Researcher: The target is a Dabb family protein from Actinomycetes, and the starting design is an antibody Fv.

Target: MSIRHIVLFKFRSGVTWADPRVAEAARMSKSHGQHIDEIQEWWAGPDVYRRDNSYDFAVMGLFADHDALSRYQAHPHHQKGTVLWRELATWIVLDLDEERARQETS

Starting design: VH: QVQLVQSGSELKKPGASVKVSCKASEYIFKDAIINWVKQAPGQGFEWMGWILTFSGRPTYAQGFTGRFVFSLDTSVSTAYLQISSLKAEDTATYYCANFSNSKKTYWGQGTTVTVSS VL: DVVMTQTPPSLPVNPGEPASISCRSSQSFLNPYDKLFLHWYLQKPGQSPQLLIYKVSNRASGVPDRFSGSGSGTDFTLKISWVEAEDVGVYFCSQEHGVATTFGGGTKLEIK

Computed backbone of the complex, before any changes:
């Protein structure tokens, strides 16, 4: 069962895109796709619509199974990214069954 | 093709400074983490820390937080290790390395710094 | 801090004999997948390190089948099914953990 991994980041009070630490953390997160073999597909980027309930930044990945996702989470490159984000944001996670989620359009 | 190319070996006196360079290909340097590793003569490796090529932000291992400075020149895809106030115990071969992809690691050829009076 | 204890420090071997090198990490890991980022290197005389085994048991490109890695818990092993003259050098384990990397003390393999 392939897993679609989705993470939404919300900046802490007083943190904005003007903070150079935010650009650093975002680039680190985006670069995971080039350094972590478990990642099959990778997207990262800021929210552009800016609703009252919008989050600030997101990553999305595709993983072959639960074990691949667990190896990704333990990966040193990912752990370094987590350290950069910890003081800047909180985040929430959603992991979908990719095959079941994909089949419902017609 | 050589992936990480380091500057040549150096002979220095105690109290001097040295700056070791590590030139990477643009592909290897882009969005990379460059590690520095010390190998004293006849000994194993000590991890010194790393620098993020996209921000220039270093992280130093304990024991390397004083006289050691990591830096970059991104215009020429080059990382630097500077050691100030050289001591005899700084005599070692210093490597730059990229470990980010587990199945492909890149090591420079090493730069030997000899500190003697 | 993680400490990597590598044994033996010196390993004289006759050509054609098997060899075994052990690496033990300190028990600071909380996640069973953290242990997977253990690697083995060979530094031949006068050379920089070359990767032999990554993630415990995977041979790097171009590494002969006589090299194998295994391990569980905190104990990891590099085996050479038969030693050849070109295997002379110093073998190191390494482990990536959090933001840091730790190396074992090394094993000097020599031909008797």
């Amino acid at each position: 069962m392939s897993i679609r991994h989705i993470v939404l980041f919300k900046f802490r009070s007083g943190v904005t895109w003007a903070d150079p630490r935010v650009a650093e953390a975002a680039r680190m997160s985006k670069s995971h796709g080039q350094h972590i073999d478990e990642i099959q597909e990778w997207w990262a980027g800021p929210d552009v619509y800016r609703r009252d309930n919008s989050y600030d930044f997101a990553v999305m990945g595709l993983f072959a199974d639960h074990d691949a996702l667990s190896r990704y989470q333990a990966h040193p490159h990912h752990q370094k990214g987590t350290v950069l984000w910890r003081e800047l944001a909180t985040w929430i996670v959603l992991d979908l069954d990719e095959e079941r989620a994909r089949q419902e359009t017609s | 093709q050589v992936q990480l190319v380091q500057s040549g070996s150096e002979l220095k006196k105690p109290g001097a400074s040295v700056k070791v360079s590590c030139k990477a290909s643009e592909y290897i340097f882009k969005d990379a983490i460059i590690n520095w590793v010390k190998q004293a003569p006849g000994q194993g490796f000590e991890w010194m820390g790393w620098i993020l090529t996209f921000s220039g932000r270093p992280t130093y291992a304990q024991g390397f937080t004083g006289r050691f400075v990591f830096s970059l020149d991104t215009s020429v895809s080059t990382a630097y290790l500077q050691i100030s106030s050289l001591k005899a115990e700084d005599t070692a071969t210093y490597y730059c390395a990229n470990f980010s992809n587990s199945k492909k690691t890149y090591w420079g050829q090493g730069t030997t710094v000899t500190v003697s009076s | 801090d993680v400490v990597m204890t590598q044994t033996p420090p010196s390993l004289p071997v006759n050509p054609g004999e098997p060899a075994s090198i052990s690496c033990r990490s300190s028990q600071s890991f909380l996640n069973p997948y953290d242990k997977l980022f253990l690697h083995w290197y060979l530094q031949k005389p006068g050379q920089s390190p070359q990767l032999l085994i990554y993630k415990v048991s995977n041979r790097a490109s171009g590494v002969p089948d006589r090299f194998s890695g295994s391990g569980s818990g905190t104990d990891f092993t590099l085996k050479i099914s038969w030693v050849e003259a070109e295997d002379v050098g110093v073998y190191f384990c390494s482990q990536e953990h959090g933001v840091a990397t730790t190396f074992g003390g090394g094993t000097k393999l020599e031909i008797k």

How does the antibody sit?

Modeller: Every structure and binding effect here is computed, not measured. Numbering runs sequentially along each chain. The heavy CDR-H1 and CDR-H2 loops cover the target's helical Glu24, Arg27 and Met28 and reach Lys80, while CDR-H3 meets His35 and Asp37. The light chain lies mostly along the target's Asp67 to Lys80 stretch.

Researcher: How does heavy Asn101Thr with light Leu36Gln stack up against the start on predicted binding?

Modeller: Far behind it. Heavy Asn101 hydrogen-bonds to target Asp37, and light Leu36 rests against target Arg71. The variant has no reliable pose, so neither substitution can be singled out.

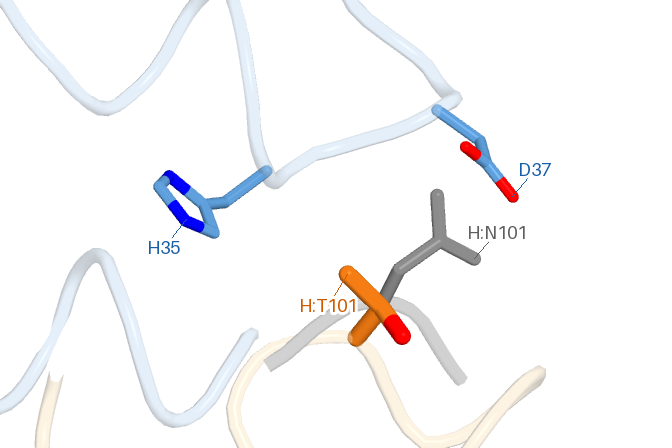
Heavy Asn101Thr near target His35 and Asp37, with the old side chain gray, the new one orange and target residues blue. Here and below, any dashes link polar atoms that lie close in one sampled model; the text counts only contacts that most of the models share.

Researcher: Might heavy Phe54Tyr and Asn101Phe with light Leu36Gly be expected to bind more poorly?

Modeller: Yes, far more poorly. Heavy Phe54 lies across target Glu24, Arg27 and Met28, where a hydroxyl may not fit. The other substitutions remove the side chains meeting target Asp37 and Arg71. With the placement uncertain, these are only possible causes.

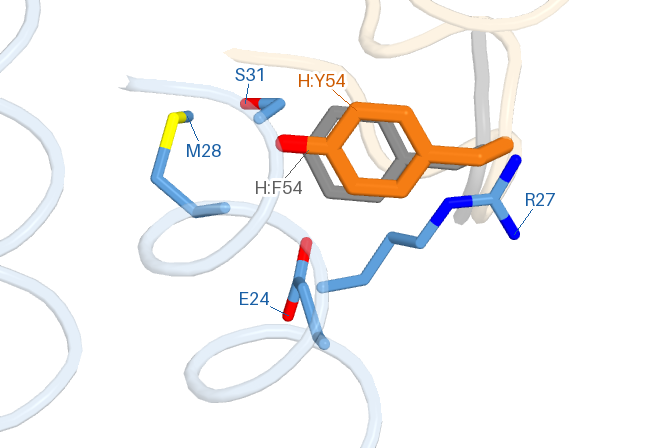
Heavy Phe54Tyr with target Glu24, Arg27, Met28 and Ser31.

Researcher: Would heavy Ile33Glu and Phe54Trp with light Lys55Gly mature affinity?

Modeller: No, predicted affinity erodes sharply, and no clear pose emerges. Heavy Ile33 offers a hydrophobic surface to target Met28 and Lys80, which glutamate may replace poorly. Tryptophan enlarges the ring at heavy 54, and glycine gives up light Lys55's salt bridge to target Glu38.

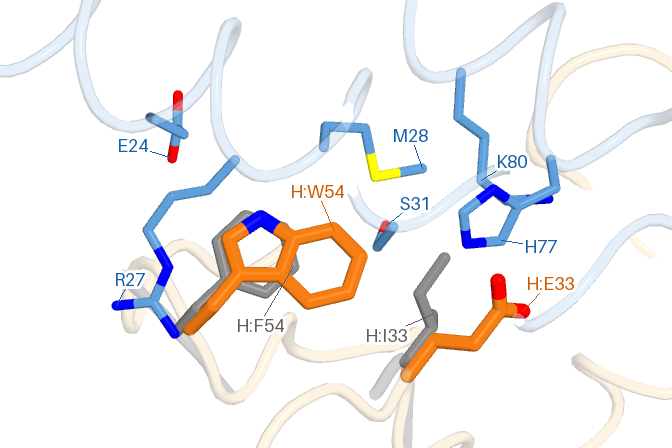
Heavy Phe54Trp and Ile33Glu laid onto the earlier design's pose, with target Glu24, Arg27, Met28 and Lys80.

Researcher: Where do heavy Arg57Ile and light Asp34Trp and Lys55Tyr leave predicted binding?

Modeller: Far behind the parent sequence, with no settled pose. Heavy Arg57 and light Lys55 pair with target Glu24 and Glu38, and light Asp34 hydrogen-bonds to target Gln79. Losing both salt bridges is a plausible cost.

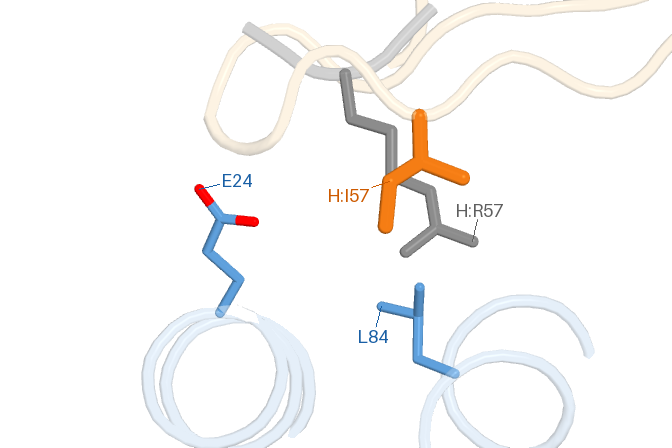
Heavy Arg57Ile with target Glu24 and Leu84.

Researcher: Might light Phe37Tyr be expected to weaken binding?

Modeller: No, it should bind better, and it becomes the parent sequence. The CDR-L1 ring keeps its contacts with target Ala74, His75 and Pro76, while the hydroxyl adds a hydrogen bond to the backbone of target Arg71. That bond probably outweighs light Lys55 now sitting near Arg71's like charge.

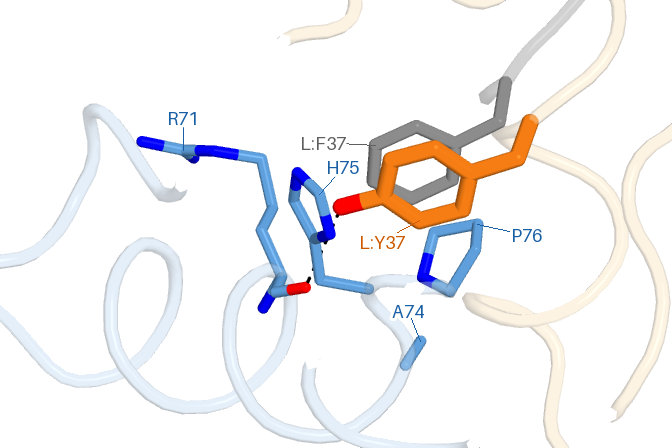
Light Phe37Tyr with target Arg71, Ala74, His75 and Pro76.

Researcher: Would heavy Phe54Lys and Ser100Ala with light Asp34Ser count as affinity-maturing?

Modeller: No, modelled affinity falls steeply, and the binding position is unresolved. Heavy Ser100 rests on target His35, and light Asp34 now only grazes target Ala74. Lysine at heavy 54 swaps a flat ring for a positive charge near target Arg27, a possible but unproven cause.

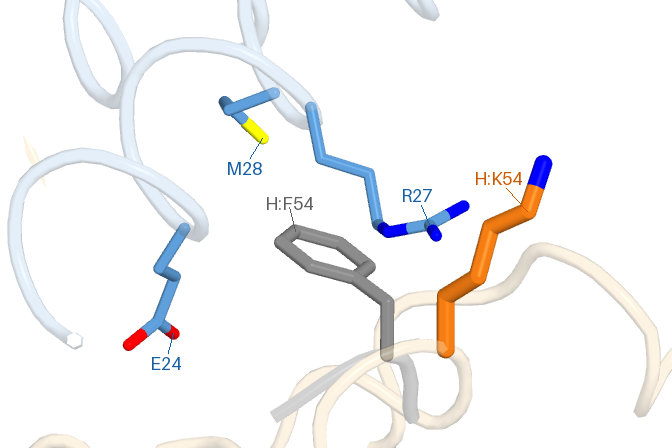
Heavy Phe54Lys with target Glu24, Arg27 and Met28.

Researcher: How do heavy Trp50Tyr and Arg57Glu with light Leu36Asp compare in predicted binding?

Modeller: Far behind, without a dependable pose. Heavy Trp50 leans on target Lys80, and light Leu36 on target Arg71. Besides altering both, this design replaces heavy Arg57's positive charge with one that could repel target Glu24.

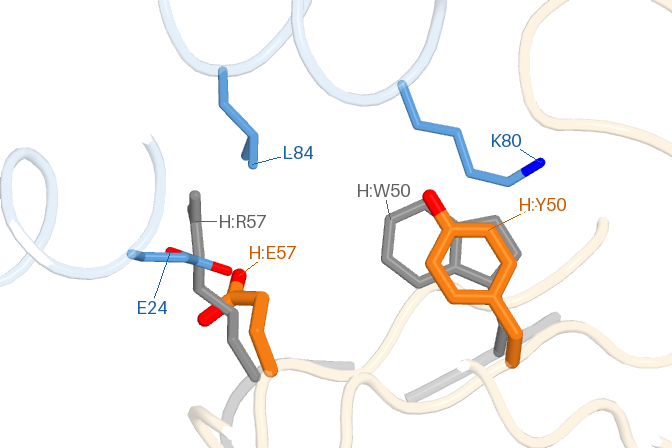
Heavy Arg57Glu and Trp50Tyr with target Glu24, Lys80 and Leu84.

Researcher: Should we expect poorer binding from heavy Arg57Leu, Ser100Glu and Lys103Tyr?

Modeller: Yes, much poorer. In the parent sequence, heavy Arg57 and Lys103 form salt bridges with target Glu24 and Asp37. Both charges go, and an acid replaces the serine at target His35. That may suit this acidic surface badly, though no firm pose confirms it.

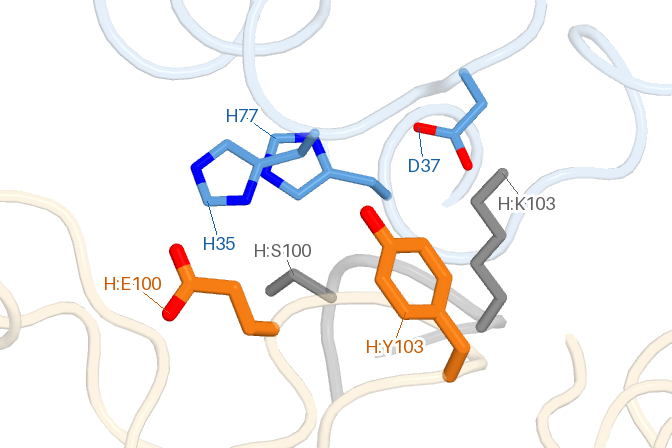
Heavy Ser100Glu and Lys103Tyr with target His35, Asp37 and His77.

Researcher: Would heavy Phe54Tyr and Ser55Thr with light Gly98Asp mature affinity?

Modeller: No, computed affinity drops a long way, and the pose is undetermined. Heavy Ser55 hydrogen-bonds to target Glu24, beside heavy Phe54, and light Gly98 skims target Pro76, Gln79 and Lys80. Each substitution adds bulk, so crowding is conceivable.

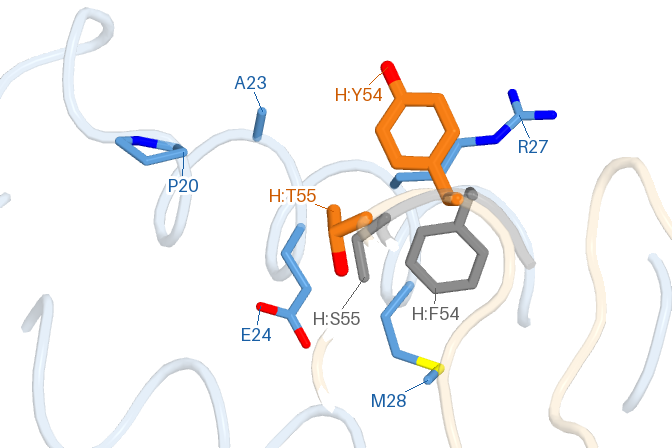
Heavy Phe54Tyr and Ser55Thr with target Glu24, Arg27 and Met28.

Researcher: How does light Val99Gln stack up on predicted binding?

Modeller: Behind the parent sequence. Both side chains touch target Lys80 and Val83 from CDR-L3, so no lost contact explains it. Compact, nonpolar valine probably suits those hydrocarbon surfaces better than a flexible amide.

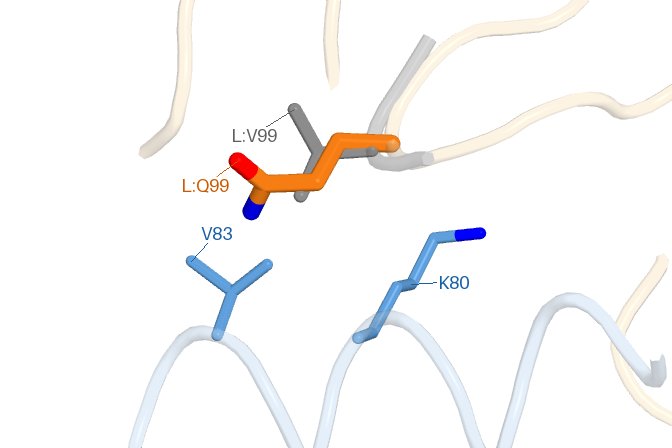
Light Val99Gln with target Lys80 and Val83.

Researcher: Might heavy Ser102Asp with Thr105Arg be expected to bind more poorly?

Modeller: No, it should bind better, and both carry forward. Heavy Ser102 only brushes target His75, whereas aspartate lies against it and forms a hydrogen bond, despite the like charge of target Glu38 nearby. Heavy Asn101 also gains a bond to the backbone of target His35. Heavy 105 has no lasting contact either way, though an indirect contribution is possible.

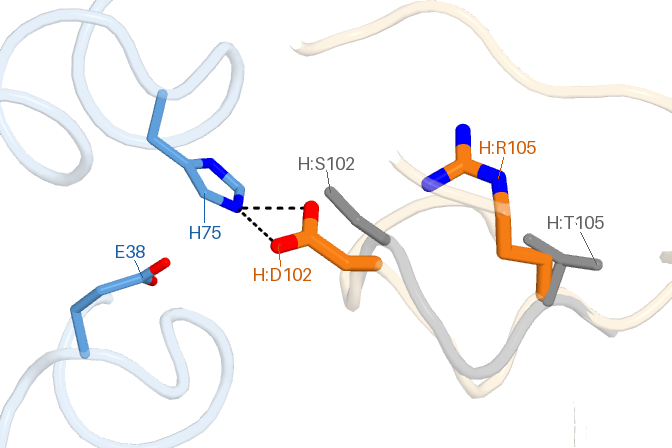
Heavy Ser102Asp and Thr105Arg with target Glu38 and His75.

Researcher: Would heavy Ser100Leu with light Tyr33Trp and Tyr37His be affinity-maturing?

Modeller: No, predicted affinity erodes badly. Light Trp33 keeps target Ser70 and Arg71 but loses the hydrogen bond to Asp67. Light His37 loses target Ala74 and the Arg71 backbone bond. Heavy Leu100 gains a backbone bond to target His35, while heavy Asn101 loses its own. The missing tyrosine hydroxyls are likely, though not isolated, causes.

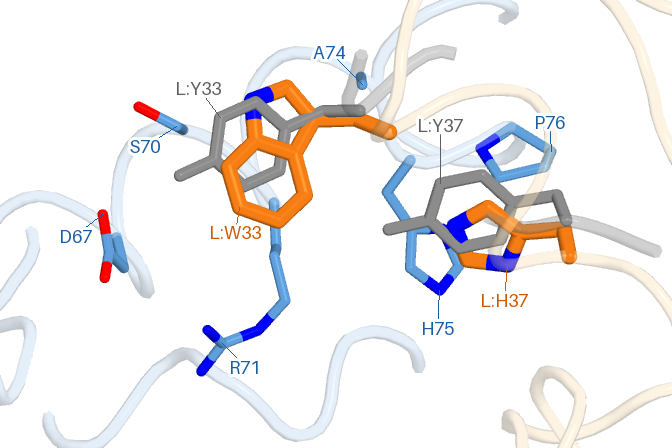
Light Tyr33Trp and Tyr37His with target Asp67, Ser70, Arg71, Ala74, His75 and Pro76.

Researcher: How does heavy Trp50Phe compare on predicted binding?

Modeller: Roughly level, so the parent sequence stays. Either ring rests on target Lys80, suggesting that the smaller aromatic face is enough.

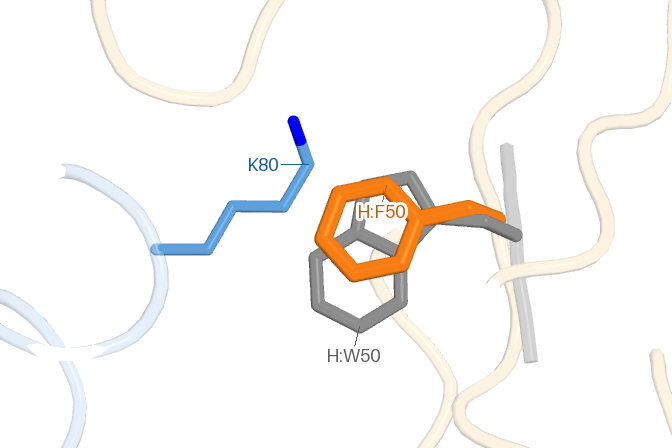
Heavy Trp50Phe with target Lys80.

Researcher: Might heavy Ile28Leu, Ser100Pro and Asn101Thr be expected to weaken binding?

Modeller: No, binding should improve, and all three are kept. Heavy Pro100 makes a backbone hydrogen bond to target His35, where serine simply rested. Yet heavy Thr101 gives up asparagine's bonds to target His35 and Asp37, heavy Lys103 loses its salt bridge, and heavy 28 stays out of steady contact. The contacts don't explain the gain, though proline may stiffen CDR-H3 helpfully. Asn101Thr, seen earlier in a poor design, is evidently tolerated in this setting.

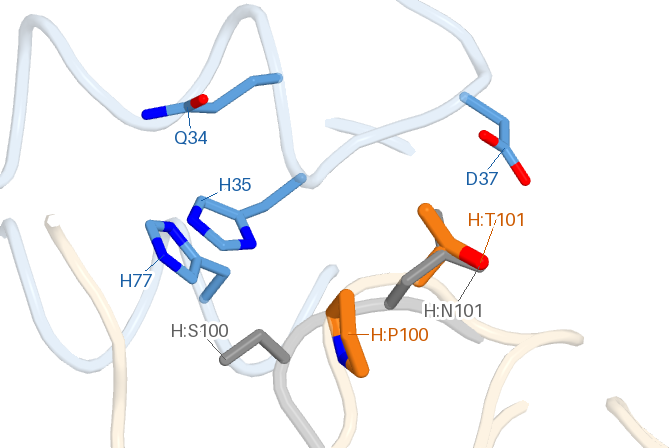
Heavy Asn101Thr and Ser100Pro with target Gln34, His35, Asp37 and His77.

Researcher: Would heavy Pro58Thr with light Asp34Ala and His97Tyr mature affinity?

Modeller: Yes, predicted affinity rises, and these carry forward. Heavy 58 and light 97 make no stable contact before or after, and light 34 goes from grazing target Ala74 and Gln79 to grazing Ala74 alone. Heavy Arg57 gains target Leu84, while heavy Leu52 leaves target Glu24. A shift in CDR-H2 might contribute, but the cause is unclear.

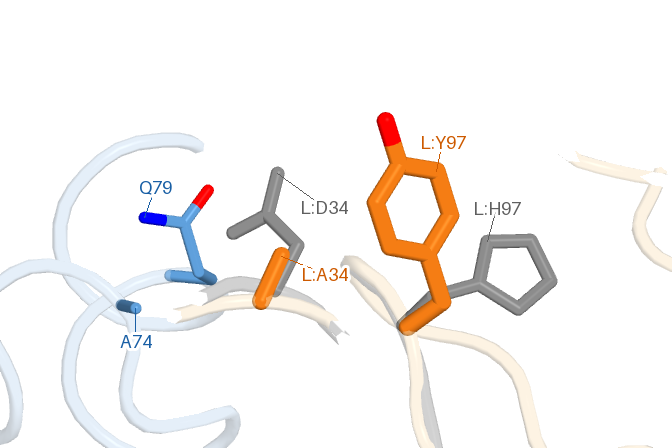
Light Asp34Ala and His97Tyr with target Ala74 and Gln79.

Researcher: Which design is best overall?

Modeller: That last one, predicted to bind far better than the start, with a confidently modelled interface. It carries heavy Ile28Leu, Pro58Thr, Ser100Pro, Asn101Thr, Ser102Asp and Thr105Arg, plus light Asp34Ala, Phe37Tyr and His97Tyr.

Final design: VH: QVQLVQSGSELKKPGASVKVSCKASEYLFKDAIINWVKQAPGQGFEWMGWILTFSGRTTYAQGFTGRFVFSLDTSVSTAYLQISSLKAEDTATYYCANFPTDKKRYWGQGTTVTVSS VL: DVVMTQTPPSLPVNPGEPASISCRSSQSFLNPYAKLYLHWYLQKPGQSPQLLIYKVSNRASGVPDRFSGSGSGTDFTLKISWVEAEDVGVYFCSQEYGVATTFGGGTKLEIK

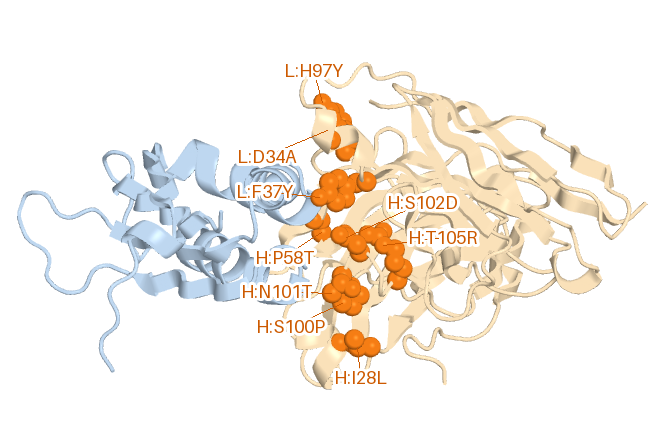
The whole final complex, with the target pale blue, the binder pale orange and side chains differing from the start as orange spheres.

Researcher: What does this target want from a binder?

Modeller: The predictions favor tyrosine at light 37 to reach the target's Arg71 backbone, a small hydrophobic residue at light 99 against Lys80 and Val83, and tryptophan or phenylalanine at heavy 50 over Lys80. Those preferences rest on single substitutions.

Combined substitutions point to proline at heavy 100 by target His35 and aspartate at heavy 102 by His75. They also favor keeping heavy Phe54 on the target's Glu24 to Met28 patch, light Tyr33 bonded to Asp67, and light Leu36 against Arg71. Salt bridges persist from heavy Asp31, heavy Arg57 and light Lys55 to target Arg27, Glu24 and Glu38 respectively.

The predictions argue against glutamine at light 99 and against replacing several established contacts at once. Every design altering heavy Phe54 or Arg57, or light Leu36 or Lys55, fares far worse, although always alongside other substitutions.